# Reading a minibinder interface on flavodoxin

The binder covers a mixed surface of bacterial flavodoxin: a histidine-bearing loop, a hydrophobic patch of methionine and leucine, and a helix rich in lysine and arginine. It is 66 residues long and meets this surface with two helices. Every structure and effect described here comes from computation, and none from a binding experiment.

Target sequence: MKALVVFESMFGSTHELANAIASGLRETCDVDVVRADAVDAIAVDAADLLVVGAPTHAHTLSTEASRHDAATMTSDADGDLDLEEPVMTQGLREWFDSLEHLAKPFAAFDTRSDMPRLLTGASSKRIERELRKKGAVSVLQPESFLVTRFAGLKDGEAERGRAWGEQVALAFRTTMKR

Starting binder: MSLLEEFEEFEKKFKFFLAEYKEIKEYLENKDNIDEDDLEELEESKKAYKAFEKILEEMEEELAAQ

Each design makes one or more swaps in the reference, the best binder up to that point, and is compared with it. The starting binder is the first reference.

## 1. E23N

Binder E23, in the first helix, rests on target A65 and S66, hydrogen-bonds to the S66 backbone and lies near the like-charged D69. Swapping it for asparagine is predicted to be beneficial. N23 keeps the packing and trades the backbone bond for one to D69. Removing the repulsion between carboxylates is the likely reason, and this design becomes the reference.

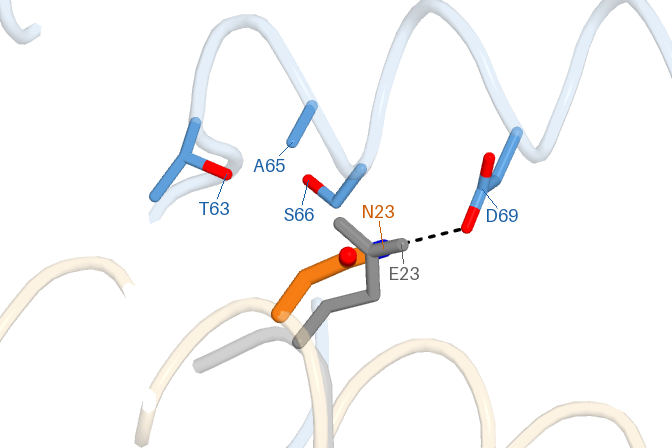
E23N beside target T63, A65, S66 and D69, with the old side chain gray, the new one orange and the target's residues blue. In every panel, a dashed line is a polar contact in that particular model; the discussion ignores those that don't recur across predictions.

## 2. K13W

Binder K13, in the first helix, lies against target M115. With tryptophan here, predicted affinity falls sharply. W13 touches target S113 as well as M115, while binder F10 shifts from target L119 to M115. A rigid ring may crowd a spot that suits a flexible chain, so the reference keeps lysine.

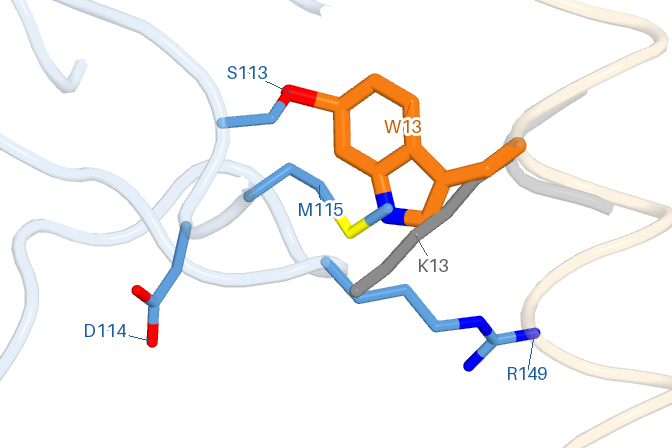
K13W with target S113, D114, M115 and R149.

## 3. D37G and F52H

Both swaps lie in the second helix. Binder D37 forms salt bridges with target R129 and K133, touches R126 and sits near E130, while binder F52 covers target M115 and L119. The design is expected to be a much weaker binder and is dropped.

G37 only grazes the arginines, H52 retains just L119, and binder E40 loses its bridge to target K125. Glycine may loosen the helix, and histidine may be too polar for the hydrophobic patch, but their effects cannot be separated.

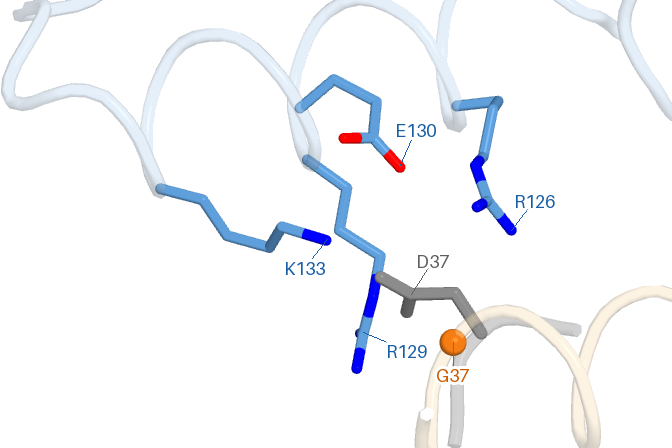
D37G with target R126, R129, E130 and K133.

## 4. E9Y

Binder E9, in the first helix, has no lasting contact with the target. Tyrosine here gives a predicted loss, and the reference stands. Y9 reaches target M115 and R149, but binder F10 leaves target L119, F16 leaves M73, and E20 loses its bond to the A58 backbone. The ring seems to gain its contacts by disturbing the fit along the helix.

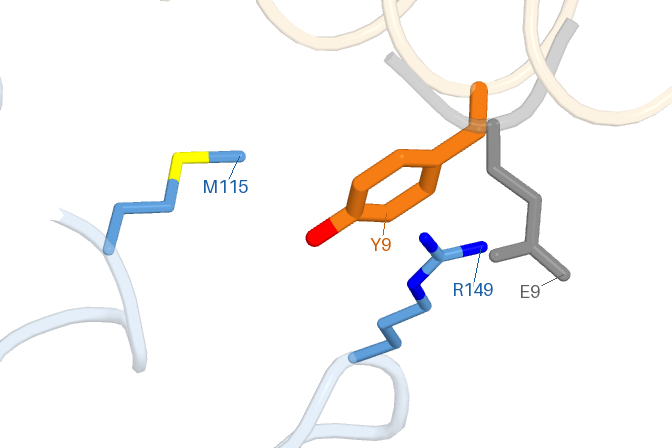
E9Y with target M115 and R149.

## 5. E41R

Binder E41, in the second helix, packs against target T60 and R126, with a hydrogen bond to the first and a salt bridge to the second. Arginine is predicted to destabilize the complex severely. No reliable placement of the binder emerges, so new contacts cannot be read. A positive charge would probably repel R126 where glutamate attracts it, and E41 stays.

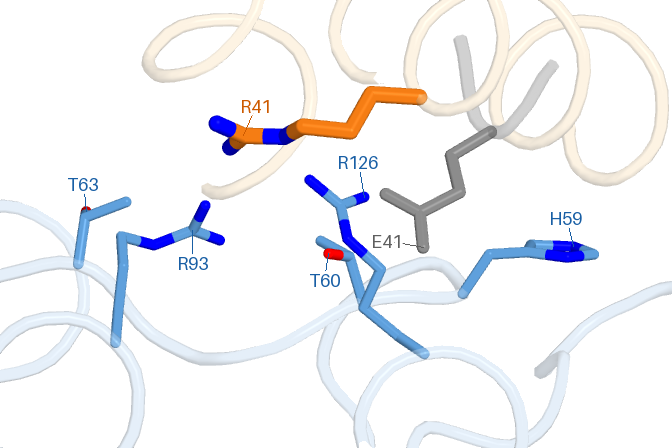
E41R with target H59, T60, T63, R93 and R126.

## 6. S45N and F52L

Binder S45, in the second helix, hydrogen-bonds to the backbone of target A58, and binder F52 spans target M115 and L119. Together these swaps are predicted to be deleterious, so the reference is unchanged.

N45 keeps the bond and adds packing against A58 and H59. L52 reaches only L119, which binder F10 no longer touches. Thinner coverage of the hydrophobic patch is a plausible cause, although neither swap is tested alone.

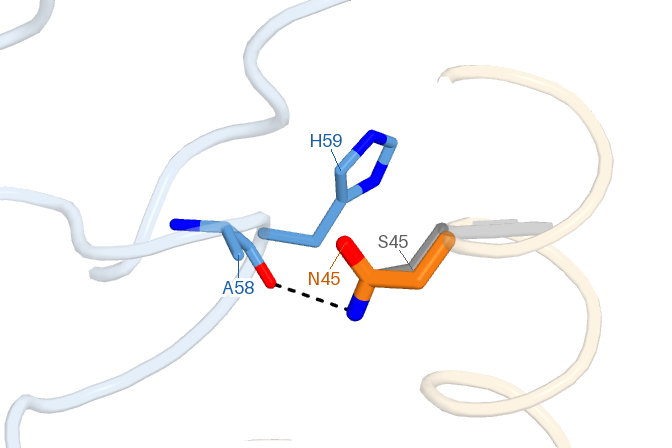
S45N with target A58 and H59.

## 7. E20V

Binder E20, in the first helix, leans on target H57 and hydrogen-bonds to the A58 backbone. Valine brings a large predicted loss and is set aside. V20 touches only H57. The missing bond need not be the cause: a nonpolar side chain that branches close to the helix may simply fit poorly against this polar loop.

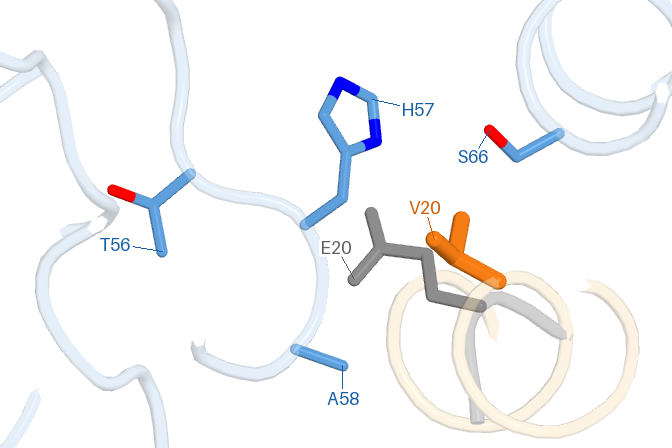
E20V with target T56, H57, A58 and S66.

## 8. L28Y and S45N

Binder L28, late in the first helix, makes no persistent target contact, while binder S45 bonds to the backbone of target A58. This design is expected to be a stronger binder and becomes the reference, carrying both swaps along with N23.

Y28 hydrogen-bonds to target R126, which leucine cannot do. N45 again keeps the backbone bond and fits against A58 and H59. Either could help, and since S45N also appears in the predicted loss of design 6, the credit belongs to the pair.

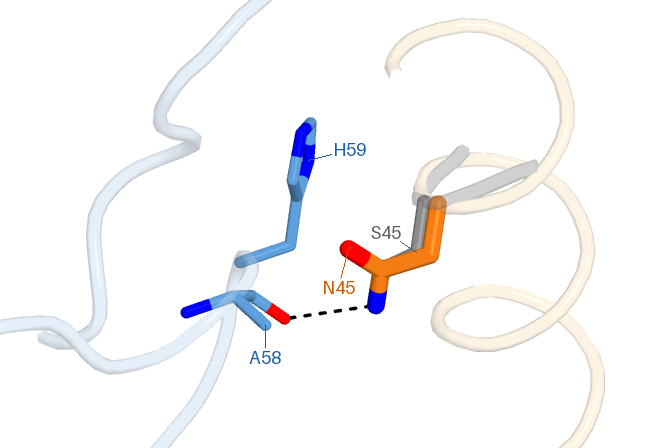
S45N with target A58 and H59.

## 9. E20S

In the reference, binder E20 lies against target H57 and A58 and bonds to the A58 backbone. Serine is predicted to be neutral, and glutamate is retained. S20 loses the bond but still touches both residues, and binder F16 gains contact with H57. The bond therefore looks dispensable, which suggests that valine's difficulty lies in its shape or lack of polarity.

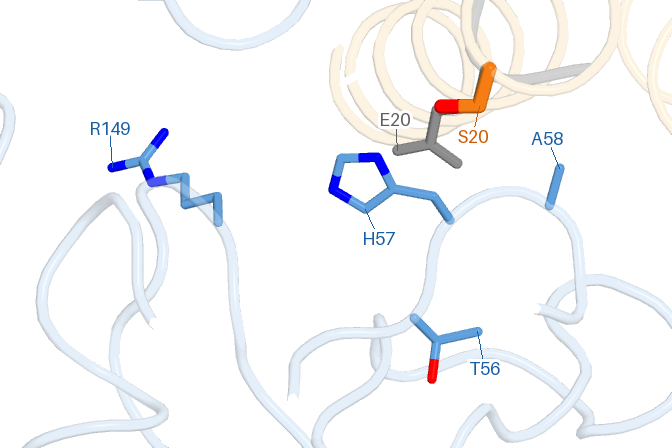
E20S with target T56, H57, A58 and R149.

## 10. E44D

Binder E44, in the second helix, touches target H59 and forms a salt bridge with K125. Shortening it to aspartate leaves predicted affinity about level, and the reference stands. D44 stays on H59 but loses the bridge, which apparently contributes little.

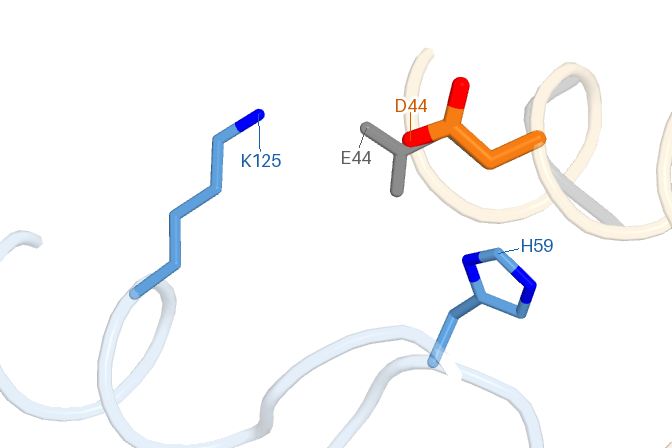
E44D with target H59 and K125.

## 11. K15L and Y21Q

Both positions are in the binder's first helix, where K15 just brushes target M73 and Y21 brushes target A58. Predicted affinity falls, and neither swap is kept. L15 has no stable target contact, Q21 remains marginal, and binder N45 slips off target H59. These small changes do not clearly explain the result; the old residues may help support the binder's own structure.

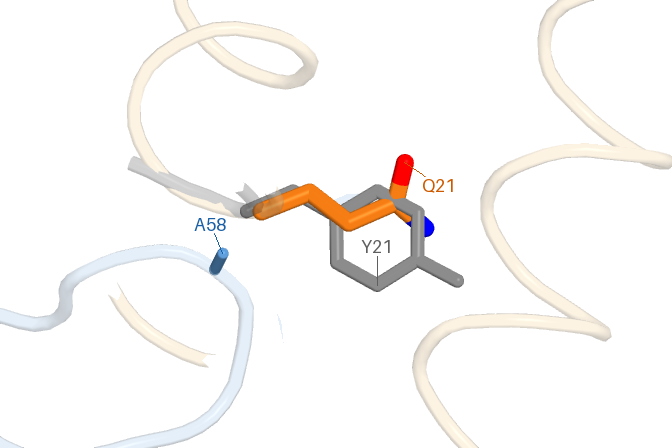
Y21Q with target A58.

## 12. A51N

Binder A51, in the second helix, makes only glancing contact with target L118 and L119. Asparagine is predicted to be strongly deleterious, so alanine stays. N51 presses against L118, and farther along the helix binder D37 loses contact with target R126. A larger, polar group probably suits the leucines poorly, though the contacts do not account for so large an effect.

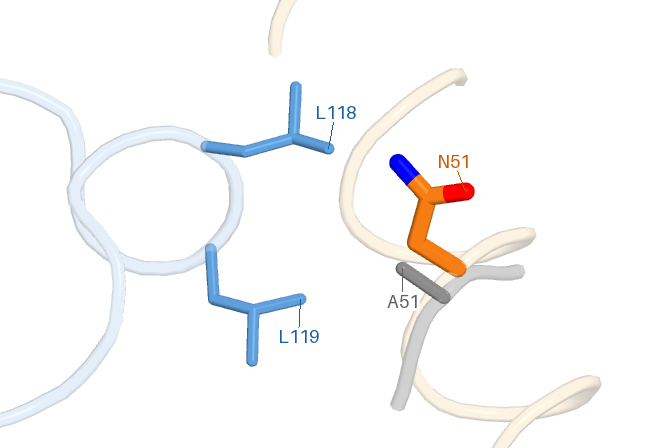
A51N with target L118 and L119.

## 13. D38F and A51E

Binder D38, early in the second helix, forms a salt bridge with target R126, and binder A51 sits at the edge of target L118 and L119. The result is a predicted loss, and the design is dropped.

F38 hardly reaches R126, E51 lies against both leucines, and binder D35 loses its bridge to target K133. Lost charge pairing and a carboxylate on a hydrophobic surface could each contribute.

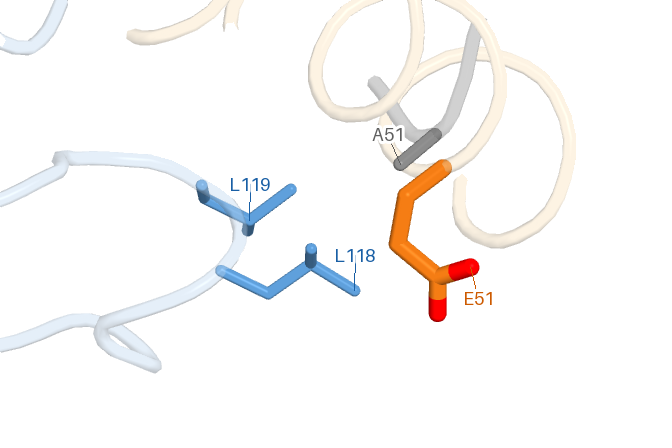
A51E with target L118 and L119.

## 14. E40D and N45L

Binder E40, in the second helix, bridges to target K125 and R129. Binder N45 fits against target A58 and H59 and bonds to the A58 backbone. The design is expected to be a weaker binder, so the reference holds.

D40 reaches only R129. L45 preserves the packing but has no side-chain group for the hydrogen bond, and binder E20 also loses its bond to A58. Leaving that backbone without polar partners may be costly, but the shortened acid could share the blame.

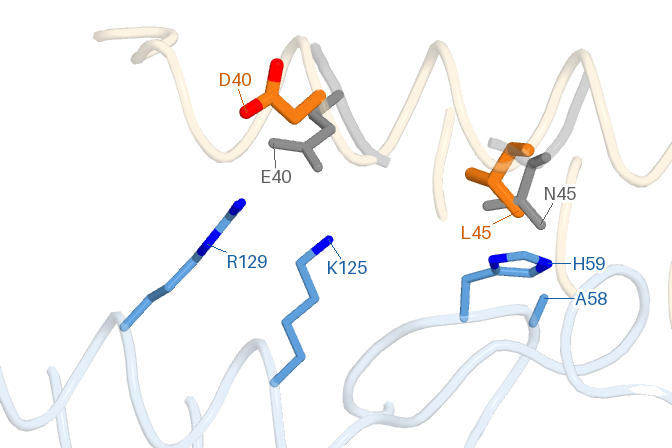
N45L and E40D with target A58, H59, K125 and R129.

## 15. D37Y

Binder D37 touches target R126 and bridges to R129 and K133, with the like-charged E130 nearby. Tyrosine is predicted to be neutral and is not adopted. Y37 gives up the bridges and lies against R129. Ring packing and relief from E130 may offset the lost attraction. This suggests that the predicted loss in design 3 involves glycine itself or F52H, more than the missing bridges.

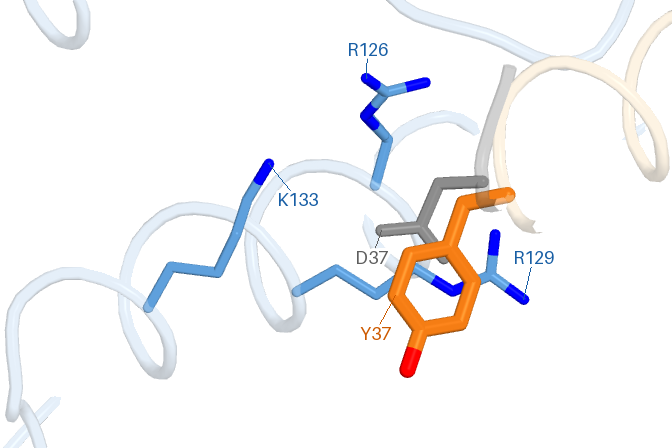
D37Y with target R126, R129 and K133.

## 16. F17M and N45Q

Binder F17, in the first helix, rests on target A58, while binder N45 bonds to that residue's backbone and touches both A58 and H59. The pair is predicted to destabilize the complex greatly and is discarded.

M17 only skims target A58 and L119. Q45 keeps the bond and the H59 contact but no longer packs against A58. Both swaps thus loosen the fit around A58, a likely cause that cannot be assigned to either alone.

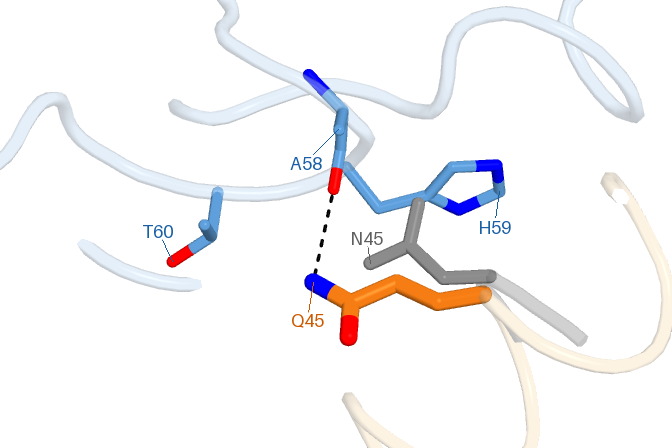
N45Q with target A58, H59 and T60.

## 17. N23V

Binder N23 lies against target A65 and S66 and hydrogen-bonds to D69. With valine, predicted affinity is essentially unchanged, and asparagine stays. V23 keeps the packing without the bond, while binder Y28 gains a hydrogen bond to target T60. This supports the inference that the predicted gain in design 1 comes mainly from removing a negative charge near D69.

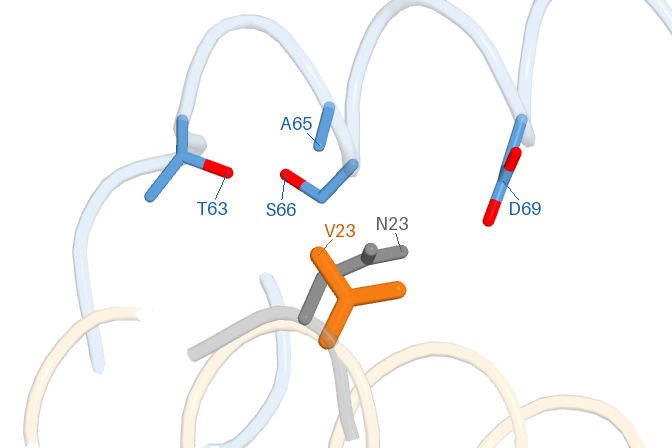
N23V with target T63, A65, S66 and D69.

## 18. E41Y and N45R

Binder E41 links target T60 and R126, and binder N45, a helical turn away, engages target A58 and H59. Predicted affinity falls steeply, and the design is not kept. The binder has no dependable modelled position, so its contacts are unknown. Losing the carboxylate, as in design 5, and crowding the loop with bulky side chains are both plausible causes.

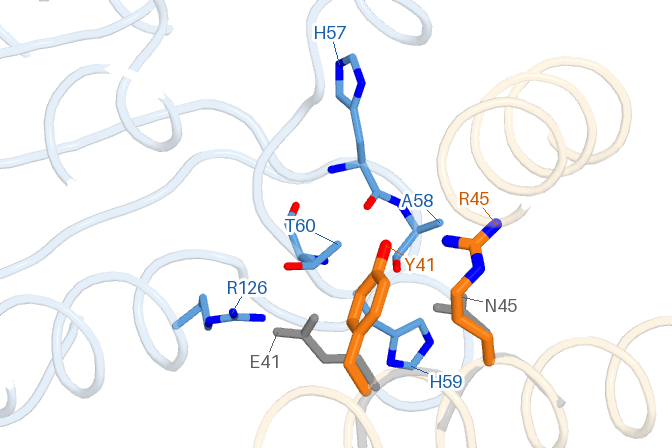
E41Y and N45R laid onto the reference's pose, with target H57, A58, H59, T60 and R126.

## What the predictions favor

The best overall is design 8, which carries E23N, L28Y and S45N. It is expected to be a much stronger binder than the start, and its interface is modelled with confidence.

Final binder: MSLLEEFEEFEKKFKFFLAEYKNIKEYYENKDNIDEDDLEELEENKKAYKAFEKILEEMEEELAAQ

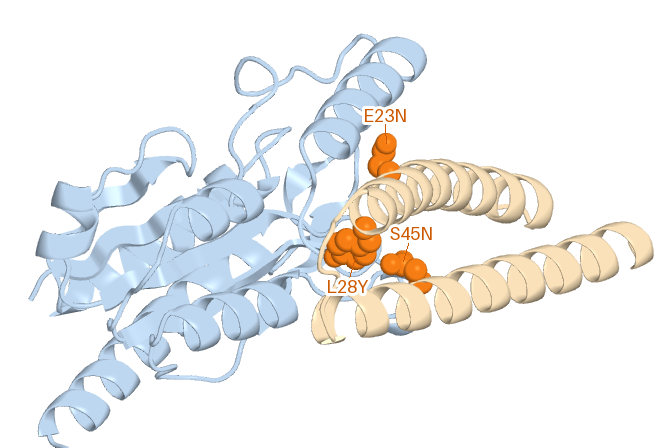
The final complex, with the target pale blue, the binder pale orange and the side chains that differ from the start as orange spheres.

Along the target loop from H57 to T60, the predictions favor a close fit with polar partners. Binder E41, which joins target T60 to R126, has the clearest case for being kept. Binder position 20 accepts glutamate or serine, but valine is disfavored. Paired swaps support binder F17 against target A58, and N45 together with Y28, which reaches target R126.

Near target D69, binder position 23 does best uncharged, with asparagine and valine about equal. The target's basic helix faces a row of binder acids, of which D37 and E44 can each give up their salt bridges at little predicted cost. D38 and E40 are changed only in pairs, so their roles are less certain.

On the hydrophobic patch of target M115, L118 and L119, the predictions favor keeping binder F10, K13 and F52, with a small alanine at 51. They argue against bulky rings at binder positions 9 and 13, larger polar groups at 51, a positive charge at 41, and extra contacts gained by displacing those already in place.